The target is the flagellar protein FliJ from Thermaceae: MLDPQTQQHITRLLALPREIARVGRQLTALRAEKRELENDLKKRAAQARLMARRTPEFQVLKGAAAQEDFLTVAVLEDIEWEADHKRLLQLQAAIDKLQVEKDELQDEHQSLRAALEGKYAELLERALTEARMAQQLITGRPMA

The starting nanobody, numbered sequentially along its chain, is: EVQLVESGGGLVQAGGSLRLSCVASGITNKTSWLAWYRQPPGNERDWVATILGGLLYSADSVKGRFTVSRDNAKNTLYLQMNSLEPEDTATYYCWDFRKDIWGQGTLVTVSS

A model of the two together, with the target as the first chain:
């Protein structure tokens, strides 16, 4: 009969693959959302730059560097771009957090497997030793 | 939702000064792209000056005479107009580029 701690480890080990898969599905969904949001940010930035090029502010600027600086600030100060950019940062933080959780569950799974393999090897060695001794008592021959 | 209200216009002699205010009111994110336009009697609106993300831009016709500034705590855009000329006579409008919102305007009359 296995001790209570070993039984608890087996119970946890059997539950871990489902928990890892759940977190994996959540990560897949968030990464898909991130890709969509990155595409939306590109579209908003392009729209903001096109609108900014039509302004009289842009028309009085001289030199490509000044014009590019103006367009860059116009994108950064675009209200809709800023809102989506903040959403992207929040989404990346959520992805990073779930990735750490997944890594921790995978590490726990590996550690529990290694501990139970060691326990199983110990119990098997004892059982084989007892079987050899019992065989010697019955037959007088070593097990081969 | 967001409203723009200009004030500070009036009658002034050539060479004089005025300070216009544009107060943004309502519940919204900070307005980051505000401009002053003016409409002389019988003419189209002309761009005067703009603040975008703390950067300042102005039309050549008012450079050196008009200064735009912002008080973020009061959500107020200012236009300091110095060395006024009769050609500066116009209704001055505040404009939010992103929301396409105009104020009602404030009249500035510069006499000879």

All structures and binding effects described here come from computation rather than measurement.

The first trial makes L55A in the binder's CDR2, where the leucine rests against target V73. The variant is predicted to be a comparable hit to the starting design, which remains the running best. Alanine makes no steady contact, while binder W33 gains a hydrogen bond to target E57 and binder L52 loses touch with target A74. The leucine's contact appears dispensable.

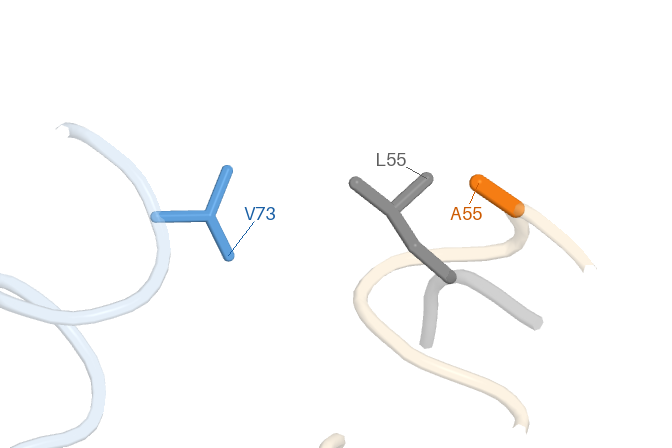
L55A beside target V73, with the old side chain gray, the new one orange and target residues blue. These views use one predicted model apiece and draw its polar contacts as dashes; some don't hold up in repeat predictions, and the text doesn't count them.

Trial 2, T50V, replaces a CDR2 threonine that lies against target E57 and hydrogen-bonds to it. Set against the running best, its predicted binding is inferior. The variant has no reliable placement on the target. Valine is about the size of threonine but lacks its hydroxyl, so the lost hydrogen bond is the likely cost.

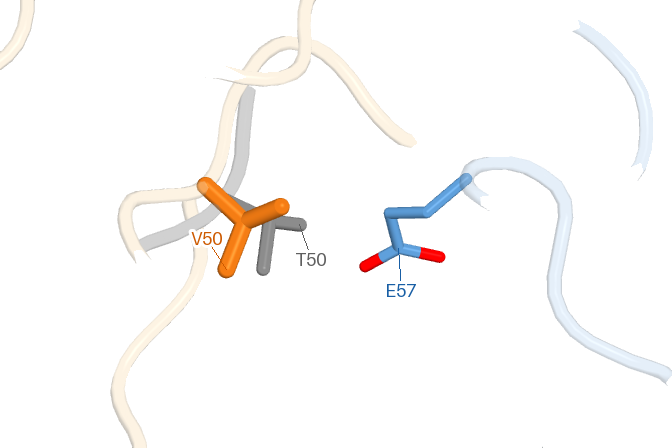
T50V near target E57, with the variant laid onto the earlier design's pose.

Trial 3, L52T, changes a CDR2 leucine nestled among target F70, V73, A74 and E77. Predicted affinity is sharply down. No convincing complex forms, probably because threonine is too short and polar to cover this largely hydrophobic helix face.

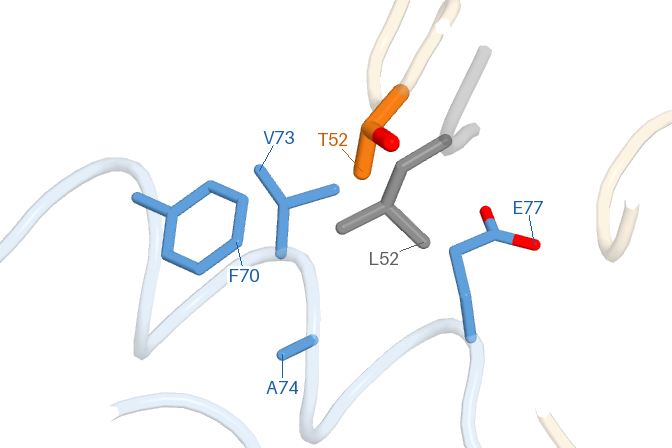
L52T overlaid on the earlier pose, with target F70, V73, A74 and E77.

Trial 4 makes K30R/S32N/W33Y in CDR1. Binder K30 grazes target I79, S32 meets target E77, and W33 spans target A52, T55, F70 and A74. The model estimates that the combination greatly diminishes binding. It yields no trustworthy contacts, and the loss cannot be assigned to any one mutation.

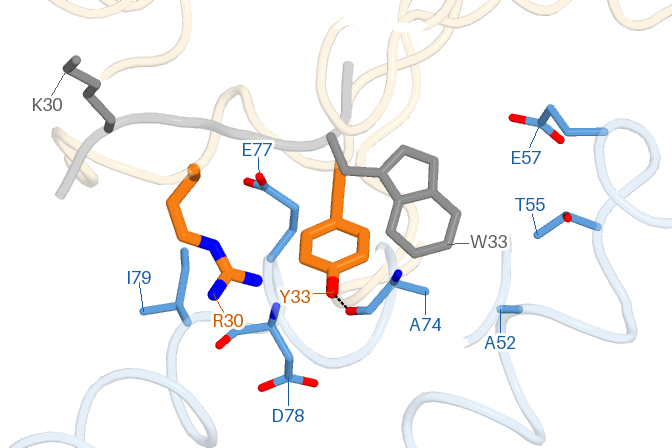
W33Y and K30R, with target residues including A52, T55, E57, A74 and I79.

Trial 5, L55I, swaps the leucine beside target V73 for its beta-branched isomer. This binder is a comparable hit to the running best in the prediction and is not kept. Isoleucine holds no steady contact, again suggesting that the position contributes little.

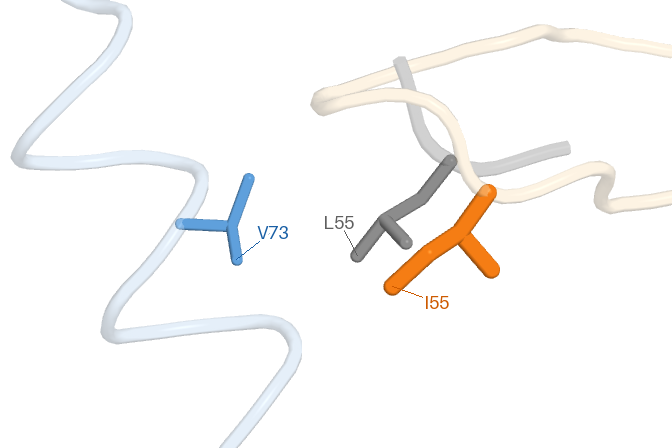
L55I beside target V73.

Trial 6, Y57R, replaces the CDR2 tyrosine that lies across target E57, L61 and F70. Against the running best, its computed binding is far inferior. Its placement is uncertain. Arginine could in principle pair with the glutamate, but a flexible, charged chain is probably a poor substitute for a ring against leucine and phenylalanine.

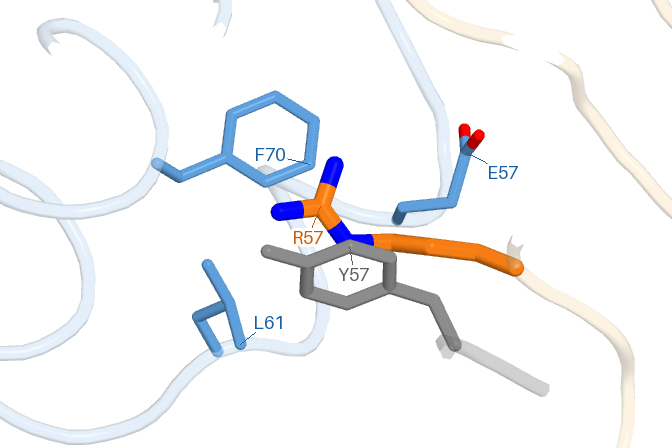
Y57R with target E57, L61 and F70.

Trial 7 makes S32I/L52V/L55R. Binder S32 touches target E77, L52 covers the patch around target F70 and A74, and L55 meets target V73. Expected affinity drops steeply. No dependable binding mode emerges. Shortening L52 is a plausible cause, given L52T, but is not isolated here.

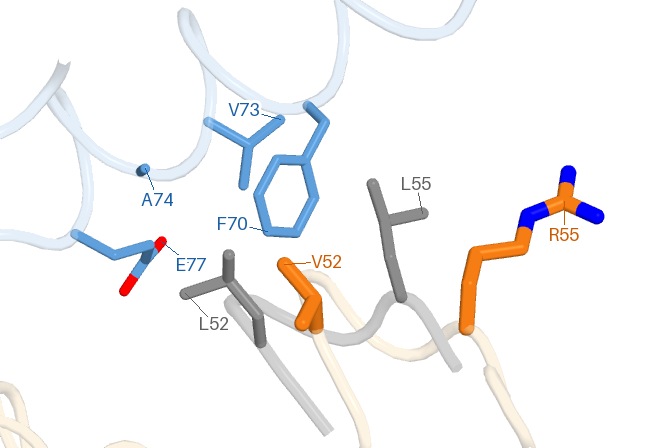
L52V and L55R overlaid on the earlier pose, with target F70, V73, A74 and E77.

Trial 8, T50K/L52D/F97H, alters the threonine bonded to target E57, the leucine on the target's F70 to E77 helix face, and a CDR3 phenylalanine against target M51 and T55. The model estimates a large loss of binding. It cannot place the variant with confidence. Aspartate seems ill suited to a nonpolar patch beside target E77, though any of the mutations may contribute.

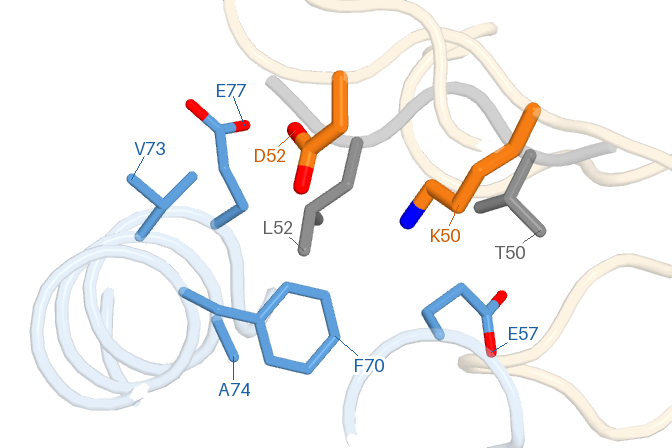
L52D and T50K overlaid on the earlier pose, with target E57, F70, V73, A74 and E77.

Trial 9, Y57L, puts an aliphatic side chain where tyrosine contacts target E57, L61 and F70. The result is a weaker predicted hit than the running best. Its contacts are unresolved, but the penalty is milder than with arginine, suggesting that hydrophobicity helps here and that tyrosine's shape or reach adds something more.

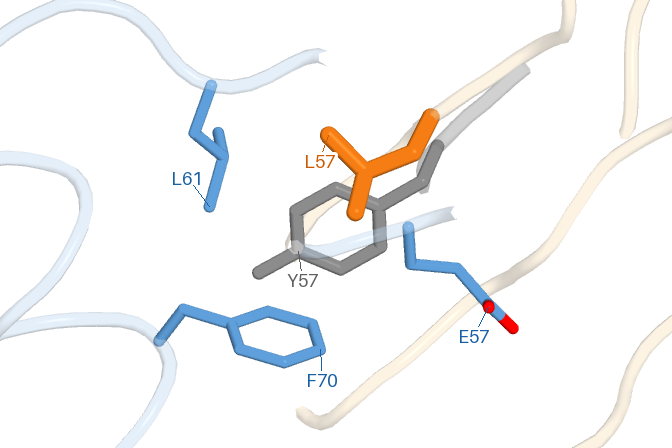
Y57L with target E57, L61 and F70.

Trial 10, R98F, replaces a CDR3 arginine that forms salt bridges with target D78 and E80. Compared with the running best, its predicted binding is superior, and R98F is carried forward. The phenylalanine lies against target E77 and D78, and binder W33 gains a hydrogen bond to target E57. Exposed salt bridges often contribute little because water competes for the charges, so covering this surface with a ring may be worth more. The W33 bond also appears with L55A, without benefit, making it a less likely explanation.

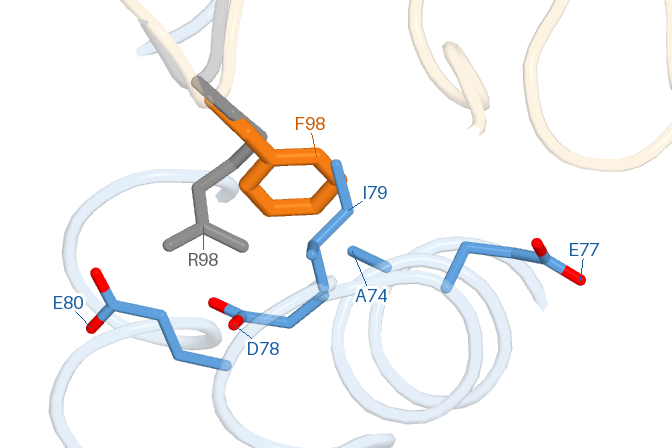
R98F with target A74, E77, D78, I79 and E80.

Trial 11 adds S32L/F97M/F98Y to the new running best. There, binder S32 touches target E77 and hydrogen-bonds to its backbone, F97 meets target T55, and F98 covers target E77 and D78. Computed affinity is down by a wide margin. No reliable complex is available to explain why. Leucine's side chain cannot make the serine's hydrogen bond, which is one possible cause.

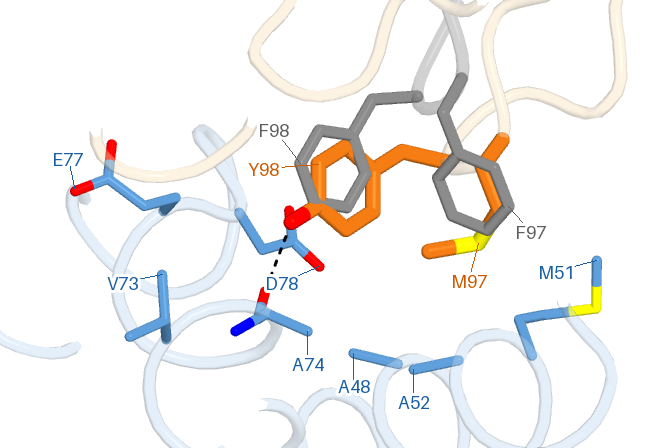
F98Y and F97M, with target residues including M51, A52, A74, E77 and D78.

Trial 12, F97G, removes the side chain that rests on target T55. The model estimates that this diminishes binding. Glycine only brushes target M51, and binder W33 loses contact with target A74. The ring probably supplies useful packing, and glycine may also loosen CDR3.

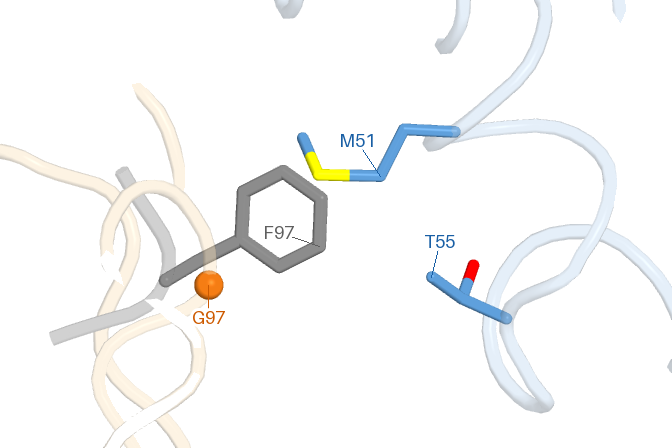
F97G with target M51 and T55.

Trial 13 makes S32N/W33Y/F98Y. Binder S32 bonds to the backbone of target E77, and F98 lies on target E77 and D78. Binder W33 covers target A52, T55, F70 and A74 and bonds to target E57. The variant is predicted to be a stronger hit than the running best and takes its place.

Binder N32 now hydrogen-bonds to both the backbone and side chain of target E77 and reaches target I79. Binder Y33 has a smaller footprint but keeps target F70 and the E57 bond. Binder Y98 lies along target A74, E77 and D78, bonding to the backbones of A74 and D78, while binder F97 gains target A52.

The added hydrogen bonds plausibly explain the gain, but the credit belongs to the set. S32N/W33Y fares badly in trial 4, alongside R30 and R98, as does F98Y in trial 11, alongside L32 and M97. Their value may therefore depend on their neighbours.

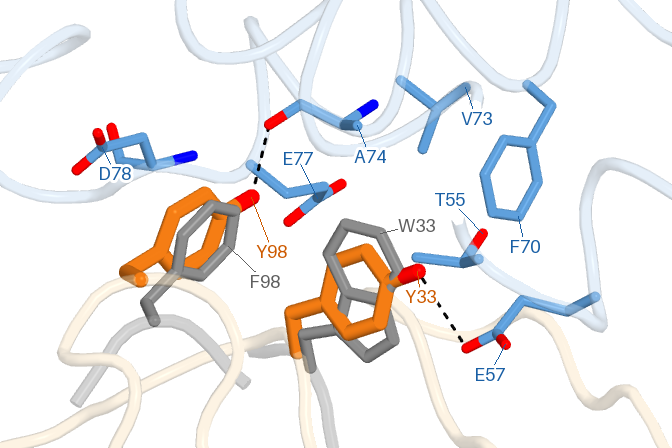
W33Y and F98Y, with target residues including E57, F70, A74, E77 and D78.

Trial 14, L55R, puts a charge in place of the leucine touching target V73. Set against the new running best, its modelled binding is essentially indistinguishable, and leucine stays. Arginine only skims target D69 and V73 and forms no salt bridge, consistent with a tolerant position at the rim.

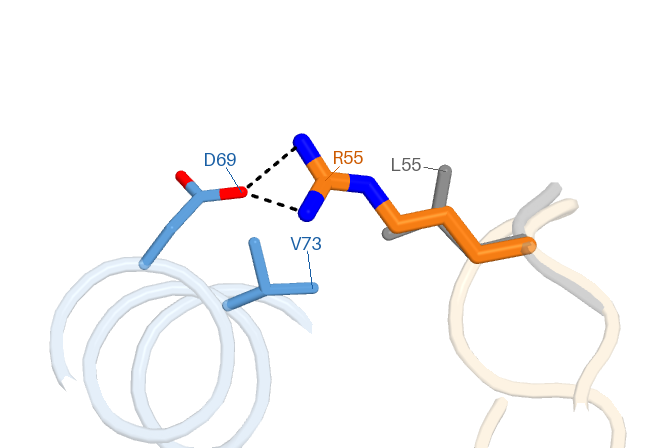
L55R with target D69 and V73.

Trial 15, Y33F/T50V/Y57F, strips the hydroxyls from three binder residues around target E57. Y33 and T50 hydrogen-bond to that glutamate, while Y57 lies against it and target L61 and F70. Predicted affinity falls far below that of the running best. The binder adopts a different pose, with F33 grazing target I10, V50 on target L14 and F57 on target L2. Losing the glutamate's hydrogen-bond partners probably undermines the original site, in line with T50V, although the other two mutations are not tested alone.

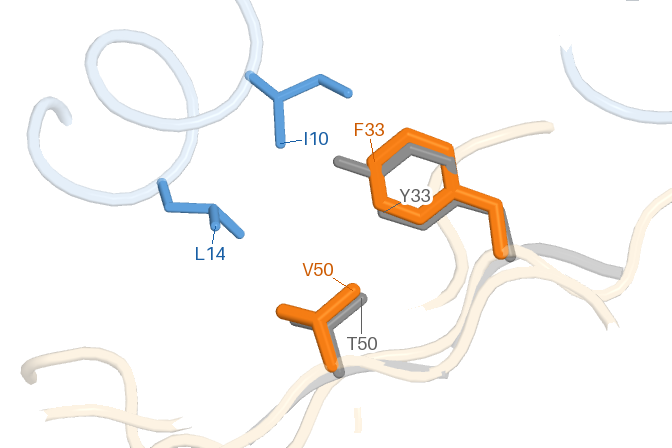
Y33F and T50V with target I10 and L14, the old binder laid onto the new pose.

Trial 16, K30R, changes the CDR1 lysine that just reaches target I79. The model estimates no appreciable change in binding, so lysine is retained. Arginine makes the same glancing contact, which suggests that K30R alone does not account for trial 4, though the background differs.

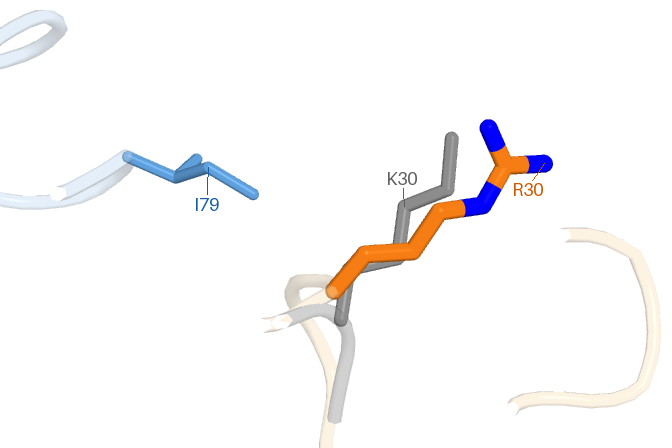
K30R beside target I79.

The best design overall comes from trial 13 and carries S32N/W33Y/R98Y relative to the start: EVQLVESGGGLVQAGGSLRLSCVASGITNKTNYLAWYRQPPGNERDWVATILGGLLYSADSVKGRFTVSRDNAKNTLYLQMNSLEPEDTATYYCWDFYKDIWGQGTLVTVSS

It is predicted to bind far better than the starting nanobody, with moderate confidence in the modelled interface.

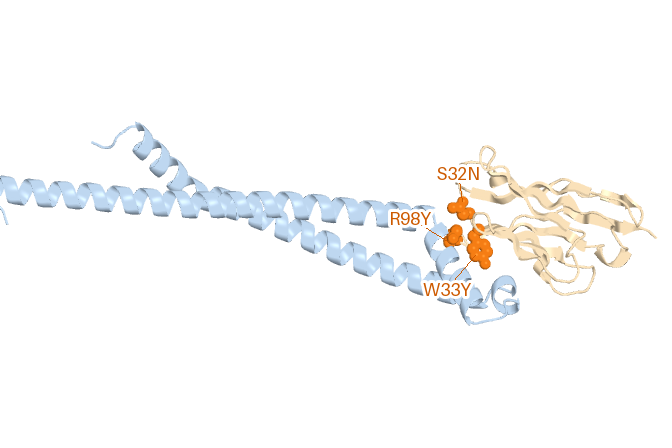
The final complex, with the target pale blue, the binder pale orange and the side chains of S32N/W33Y/R98Y as orange spheres.

The predictions favor a binder that gives target E57 hydrogen-bond partners and covers the nonpolar surface beside it. Binder T50 and Y33 supply the hydroxyls, while framework Y37 and W47 rest on neighbouring target P56, with W47 also reaching E57 and V60. For packing, the preferred binder residues are leucine at 52 against target F70, V73 and A74, tyrosine at 57 against target L61 and F70, and phenylalanine at 97 against target M51, A52 and T55.

Around target E77 and D78, the predictions favor an aromatic ring over arginine at binder position 98, despite the acidic surface. The best version is Y98 together with N32 and Y33, a combination that adds hydrogen bonds to the target backbone. Binder positions 30 and 55 tolerate the single mutations tried but offer no predicted gain. The binder changes to avoid are losing the hydroxyl at 50, placing a short polar residue at 52, replacing the ring at 57 with an aliphatic or charged chain, and removing the side chain at 97.